# Shaping a minibinder against a KilA-N domain-containing protein

The surface that the binder covered on its target, a bacterial KilA-N domain-containing protein, was mostly helical, with hydrophobic, polar and charged side chains. The binder was a small helical protein of 82 residues. All structures and outcomes here were computed, and none was tested by experiment.

Target sequence: MVYADEADLLNVALFGLTAKEWRQNNPDKSGNLRDYATLEQLVVLSNMESINALLIKQGLPQSDRLVQLNRVAITQMKSLVENKNIKQLK

Starting binder: MFTKEDLLDLIKNAKERYKVVKKRDKELYDEFIEFLDALEELAKDGKSTLKDLKKFKKKYKGLVEVFSTMFDILYQILKENE

The predicted pose of the binder on its target:
Amino acid sequence: MVYADEADLLNVALFGLTAKEWRQNNPDKSGNLRDYATLEQLVVLSNMESINALLIKQGLPQSDRLVQLNRVAITQMKSLVENKNIKQLK
Amino acid sequence: MFTKEDLLDLIKNAKERYKVVKKRDKELYDEFIEFLDALEELAKDGKSTLKDLKKFKKKYKGLVEVFSTMFDILYQILKENE
């Protein structure tokens, strides 16, 4: 599957849905998908953005990048939970 | 790897992304913005060194772990300048 928007590649890798799919599931909510993300999800999403840019430079096609980014999402979400929460990082 | 401009774009996007955090935890949001501003200044300064980045890491240890990919990009940029 090819996503026209790199933001949707990241949305699918972390949340399992595109912006359009989120809107369809949440027609009455104001704002967008990231307005409702947890702090941990926002941090991981930011890191995934950086990693995706590296993968693009390496020439990986979008389908391979999706697989790698999904693995990153799972691993980093687990790591953040095991470090208890973002406030403790202070 | 990444250029300085790529890193600055990632920092800008992170600042925009975290505006939603402000409503939920303003103190954490302010800490994130302070960290991102300090990282941005270090990246923009053409005289920044690995020593400067090590001092930055010591000052912001917990937040460096949270934003480790951005930190590592700056580390690689500065390492290439040695």
């Amino acid at each position: 599957m090819v996503y026209a928007d790199e933001a949707d590649l990241l949305n699918v890798a972390l949340f399992g849905l595109t912006a359009k799919e989120w809107r369809q599931n949440n027609p009455d909510k104001s704002g967008n998908l990231r307005d409702y993300a947890t702090l941990e999800q926002l941090v991981v999403l930011s890191n995934m953005e950086s990693i995706n840019a590296l993968l693009i430079k390496q020439g990986l096609p979008q389908s391979d990048r999706l697989v790698q980014l999904n693995r990153v999402a799972i691993t980093q979400m687990k790591s953040l939970v095991e470090n208890k929460n973002i406030k403790q990082l202070k | 790897m990444f250029t300085k401009e790529d890193l600055l774009d990632l920092i800008k996007n992170a600042k925009e992304r975290y505006k939603v955090v402000k409503k939920r935890d303003k103190e954490l949001y302010d800490e994130f913005i302070e960290f991102l501003d300090a990282l941005e200044e270090l990246a923009k300064d053409g005289k920044s060194t690995l020593k400067d980045l090590k001092k930055f890491k010591k000052k912001y240890k917990g937040l460096v772990e949270v934003f480790s990919t951005m930190f590592d990009i700056l580390y690689q940029i500065l390492k290439e300048n040695e």

The starting binder had no reliably predicted position on the target. A script chose the mutations and applied them to the working design, the best one found up to that point.

## Design 1: position 66

Changing V to Q at position 66 was expected to hurt, and the mutation was dropped. It put a polar amide in place of a hydrophobic side chain in the binder's fourth helix. Neither version docked convincingly, so contacts could not explain the difference.

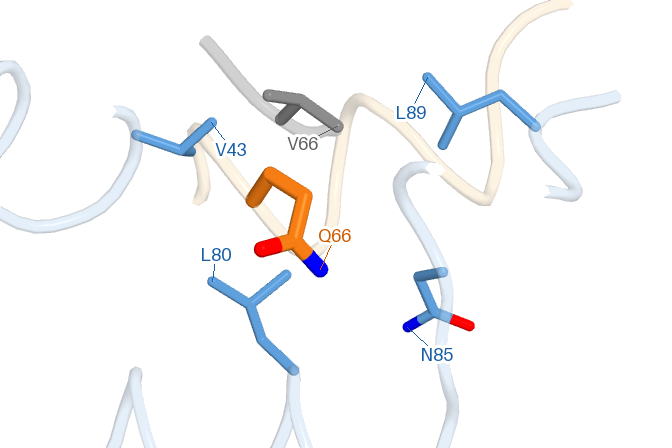
V to Q at position 66 near target V43, L80 and L89, with the old side chain gray, the new one orange and target residues blue. These views use one predicted model apiece and draw its polar contacts as dashes; the description keeps to bonds found in a majority of the models.

## Design 2: positions 24 and 73

R to K at position 24, with I to D at position 73, was inferior by the score and was discarded. The first helix kept its charge and the fifth gained an acid, but the placement remained too uncertain to interpret.

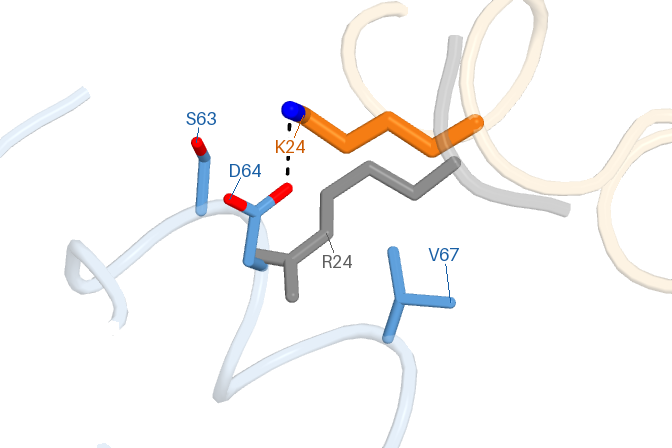
R to K at position 24 near target S63, D64 and V67, with the old binder laid onto the new pose.

## Design 3: position 25

The mutation D to M at position 25 was expected to hurt. Trading this loop's acid for a hydrophobic side chain produced no trustworthy interface, and the starting sequence remained the working design.

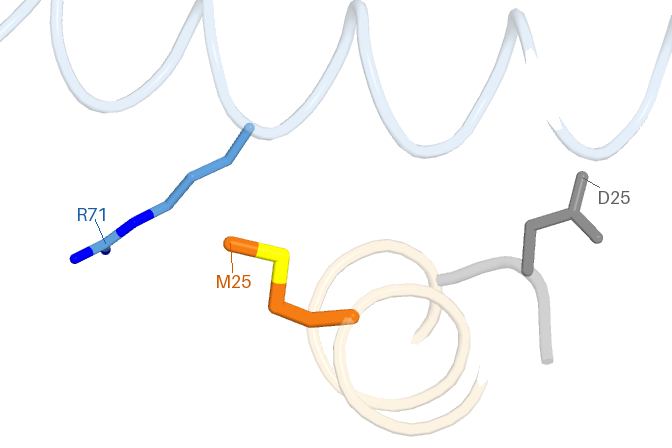
D to M at position 25 near target R71, with the old binder laid onto the new pose.

## Design 4: position 1

M to E at position 1 was superior by the score and gave a new working design. The binder now had a credible placement, although its E1 made no consistent contact with the target. Any benefit was presumably indirect.

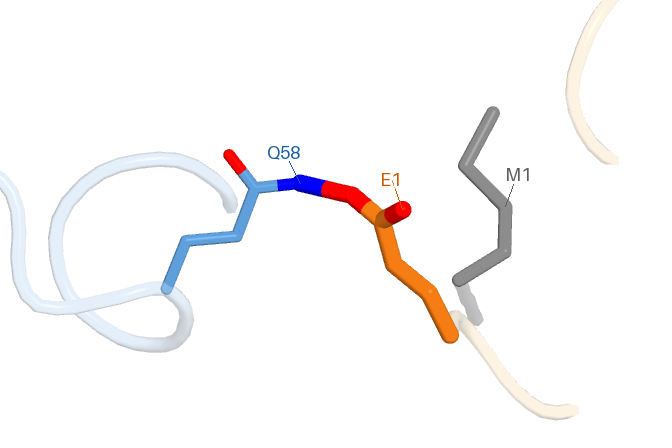
M to E at position 1 near target Q58, with the old binder laid onto the new pose.

## Design 5: positions 2 and 24

Together, F to N at position 2 and R to K at position 24 were expected to hurt greatly, and neither was kept. Binder F2 had rested against target L54 and K57, while binder R24 had hydrogen-bonded to the backbone of target A37. Asparagine lacks the hydrophobic ring and lysine the branched guanidinium group, so either change might explain why the docking became unreliable.

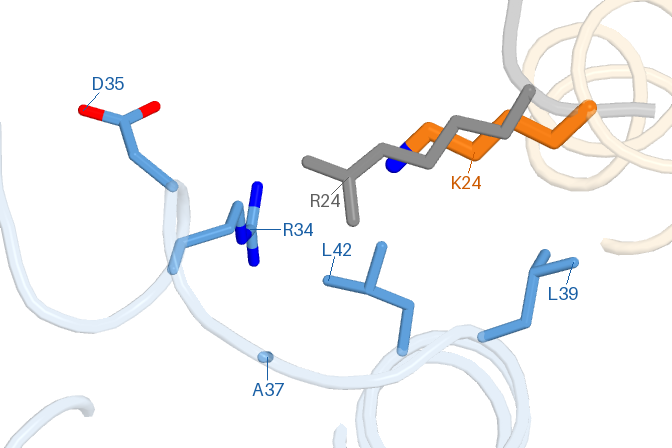
R to K at position 24 beside target R34, D35, A37, L39 and L42.

## Design 6: positions 6 and 61

D to A at position 6 and K to R at position 61 made a design far inferior by the score, which was set aside. Its placement was uncertain. Binder D6 had formed a salt bridge with target K57, whereas binder K61 had no lasting contact, making the lost acid the likelier, though unproven, cause.

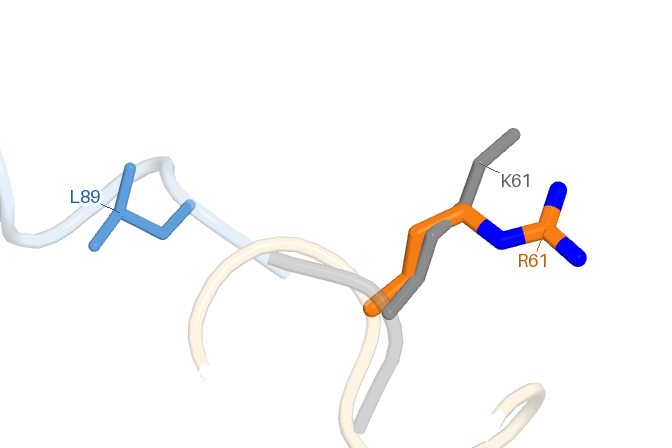
K to R at position 61 near target L89, with the variant laid onto the earlier design's pose.

## Design 7: positions 17 and 67

R to A at position 17, paired with F to L at position 67, was expected to help, and both entered the working design. Binder A17 gave up the arginine's salt bridge to target E49, stayed against S46 and E49, and gained a backbone hydrogen bond to S46. Position 67 only grazed target N47, before and after.

The binder also shifted. Its D6 met target L54, its L10 met I51 and its D9 formed a salt bridge with K57, while its V21 left L39. The small alanine may have let the first helix settle closer.

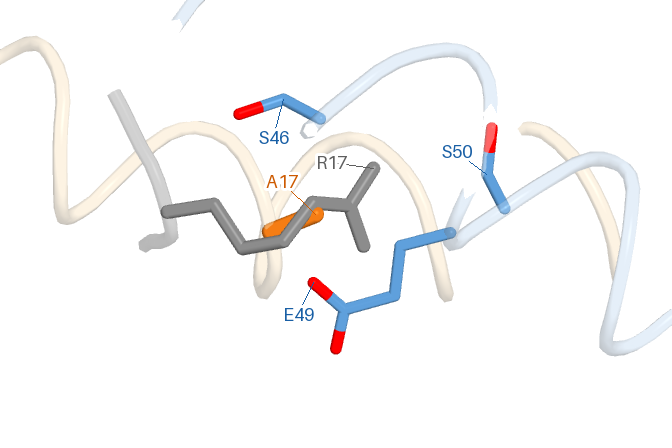
R to A at position 17 beside target S46, E49 and S50.

## Design 8: positions 18 and 66

With Y to V at position 18 and V to I at position 66, the binder was inferior by the score, so the working design stood. Binder Y18 had lain against target S46 and hydrogen-bonded to N47, but the short valine merely brushed S46. Binder I66 added contact with target L80 while losing a backbone hydrogen bond to N47. The bond from binder A17 to target S46 also disappeared, and these polar losses may have outweighed the added packing.

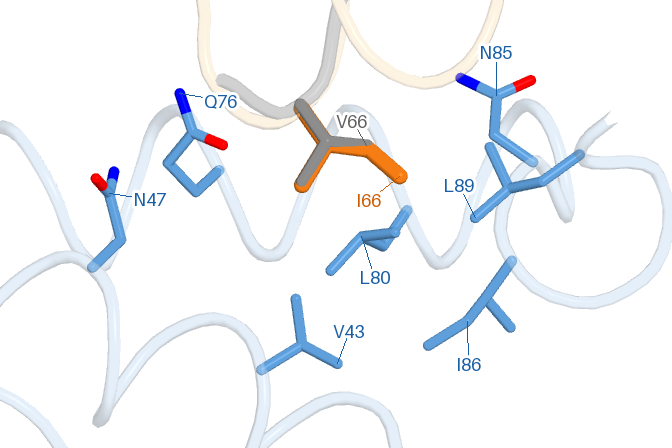
V to I at position 66 among target V43, N47, Q76, L80 and L89.

## Design 9: positions 24 and 67

R to Q at position 24 and L to V at position 67 were expected to hurt badly and were rejected. No dependable placement survived. Binder L67 had hardly met the target, but binder R24 had lain against target L42 and hydrogen-bonded to the backbones of R34, D35 and A37. A shorter, neutral glutamine probably could not reproduce that network.

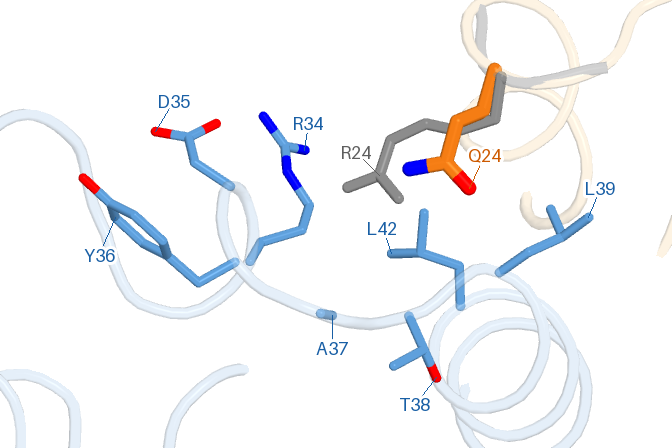
R to Q at position 24 beside target R34, D35, A37 and L42.

## Design 10: positions 17 and 24

Combining A to V at position 17 with R to F at position 24 was far inferior by the score, and the pair was abandoned. The docking again became uncertain. Phenylalanine cannot donate the arginine's hydrogen bonds, and valine may have crowded target S46 and E49.

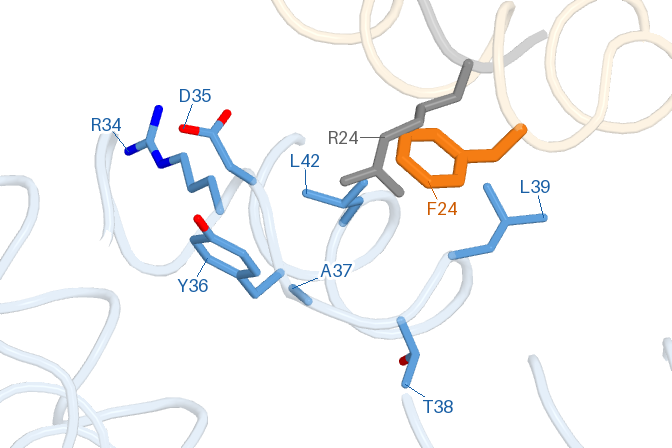
R to F at position 24 beside target R34, D35, A37 and L42.

## Design 11: positions 2 and 18

F to Y at position 2, alongside Y to I at position 18, was expected to hurt and was not retained. Binder Y2 preserved the ring's contacts with target L54 and Q58. Binder I18, however, only skimmed target V43 and S46 and lost the hydrogen bond to N47. As in design 8, the tyrosine's reach and hydroxyl seemed to matter.

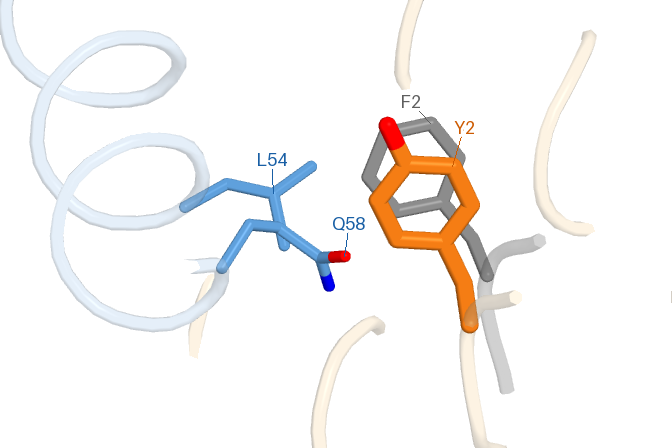
F to Y at position 2 beside target L54 and Q58.

## Design 12: positions 61 and 66

Introducing K to P at position 61 and V to L at position 66 gave a binder superior by the score, which became the working design. Binder P61 touched target K90, where the lysine had found no steady partner. Binder L66 lay against target Q76 and L80, keeping the backbone hydrogen bond to Q76 but not the one to N47.

Elsewhere, binder G62 made a backbone hydrogen bond with target L89, binder E34 formed a salt bridge with K90, and binder V21 reached V43. The fourth helix appeared better seated, though neither mutation could be credited alone.

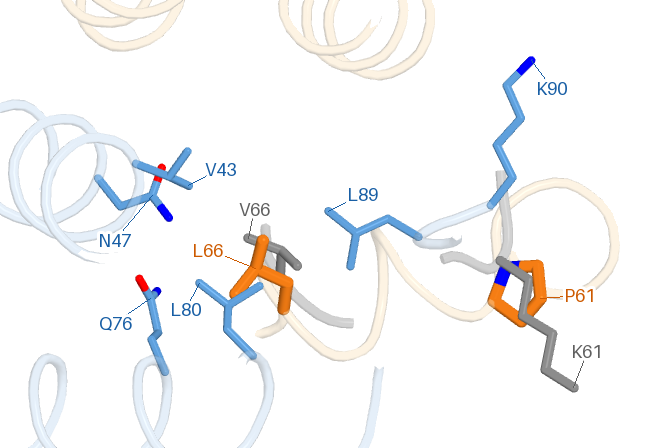
V to L at position 66 and K to P at position 61, with target V43, Q76, L80, L89 and K90.

## Design 13: positions 31 and 69

The pair E to K at position 31 and T to Y at position 69 was expected to help and was carried forward. Binder residue 31 stayed against target K90 despite the charge reversal, and binder D25 gained a salt bridge to that lysine. Where threonine had scarcely reached target I51, binder Y69 covered both S50 and I51. The larger ring plausibly offset some loosening of the binder's first helix, whose L10 and N13 lost interactions with target S50 and whose V21 left V43.

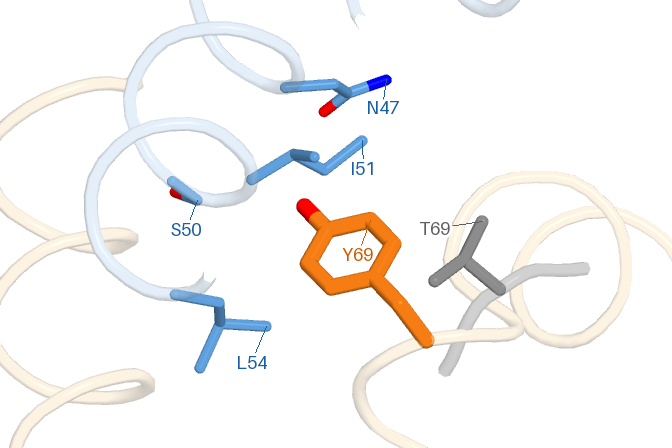
T to Y at position 69 beside target N47, S50, I51 and L54.

## Design 14: positions 28 and 66

L to V at position 28 plus L to F at position 66 was superior by the score and updated the working design. Binder V28 withdrew from target L39, L89 and K90 to sit against I86 and K87. Binder F66 lost the backbone hydrogen bond to target Q76 but spanned V43, Q76, L80 and L89, a largely hydrophobic patch that seemed to suit a broad ring.

Binder L10 regained its interactions with target S50 and I51. The salt bridges from binder D6 and D25 to target K57 and K90, respectively, were lost, so neither appeared essential by this stage.

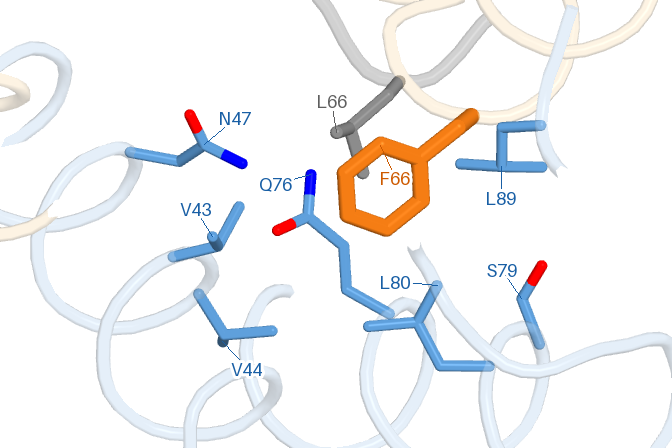
L to F at position 66 among target V43, Q76, L80 and L89.

## Design 15: positions 17 and 63

A to L at position 17 and L to E at position 63 were expected to hurt severely, and both were dropped. Binder L17 added contact with target S50 but lost the backbone hydrogen bond to S46. Binder L63 had nestled against target L89 and K90, with a backbone hydrogen bond to K90, whereas glutamate only glanced off L89. Bulk at one site and charge at the other may both have cost more than the few contacts gained elsewhere could repay.

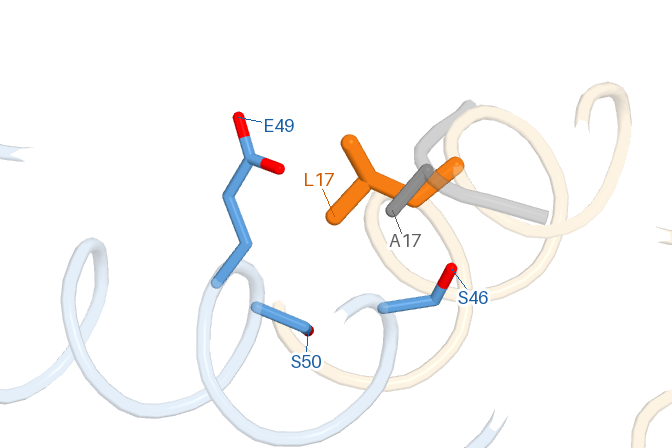
A to L at position 17 beside target S46, E49 and S50.

## Design 16: positions 10 and 69

L to F at position 10, with Y to T at position 69, was far inferior by the score, leaving the working design unchanged. Binder F10 still lay against target S50, I51 and L54 but lost the backbone hydrogen bond to S50. Restoring threonine removed the contact between binder position 69 and target I51. Either loss could have contributed.

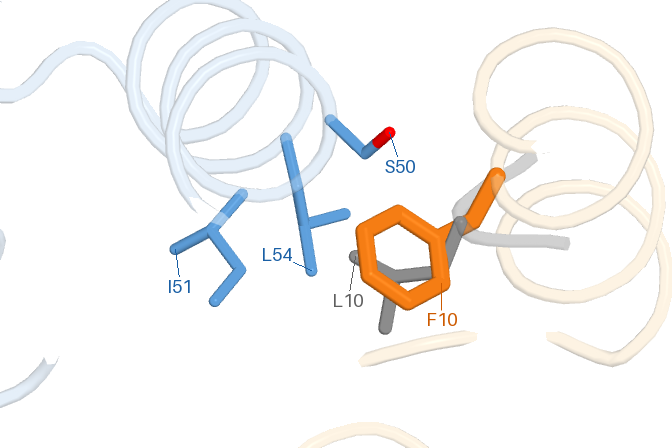
L to F at position 10 beside target S50, I51 and L54.

## The resulting binder

Design 14 was the best overall, far superior to the start by the score and with a confidently predicted interface. It carried E1, A17, V28, K31, P61, F66, L67 and Y69.

Final sequence: EFTKEDLLDLIKNAKEAYKVVKKRDKEVYDKFIEFLDALEELAKDGKSTLKDLKKFKKKYPGLVEFLSYMFDILYQILKENE

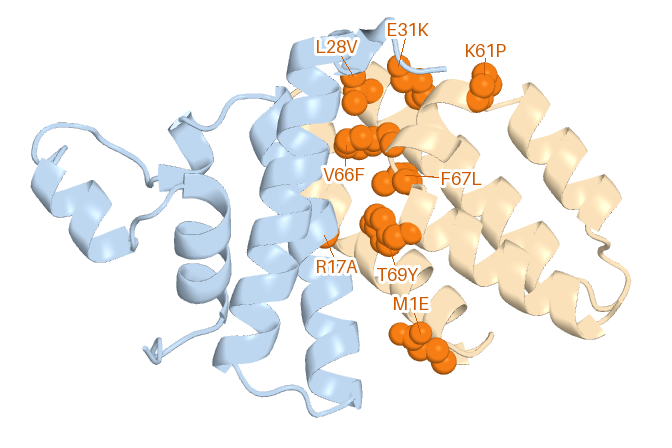
The final complex, with the target pale blue, the binder pale orange and side chains that differ from the start as orange spheres.

## What the predictions favored

Most mutations came in pairs, so these preferences were inferences. Along the binder's first helix, the predictions favored leucine at 10 against target S50, I51 and L54, a small alanine at 17 against S46 and E49, and tyrosine at 18 to hydrogen-bond with N47. Arginine at 24 reached the backbones of target R34, D35 and A37, and every design that replaced it fared worse. Binder F2 covered target L54, and an acid, finally binder D9, paired with K57.

The rest of the interface favored hydrophobic side chains: binder V28 and F32 against target I86, binder L63 against L89 and K90, binder F66 across V43, L80 and L89, and binder Y69 on I51. Binder G62 and L63 added backbone hydrogen bonds to target K90, while binder K31 bonded to the backbones of K87 and L89.

The changes to avoid, by these predictions, were added bulk at binder positions 10 and 17, aliphatic replacements for Y18, any replacement of R24, polar side chains at 63 and 66, and a short one at 69.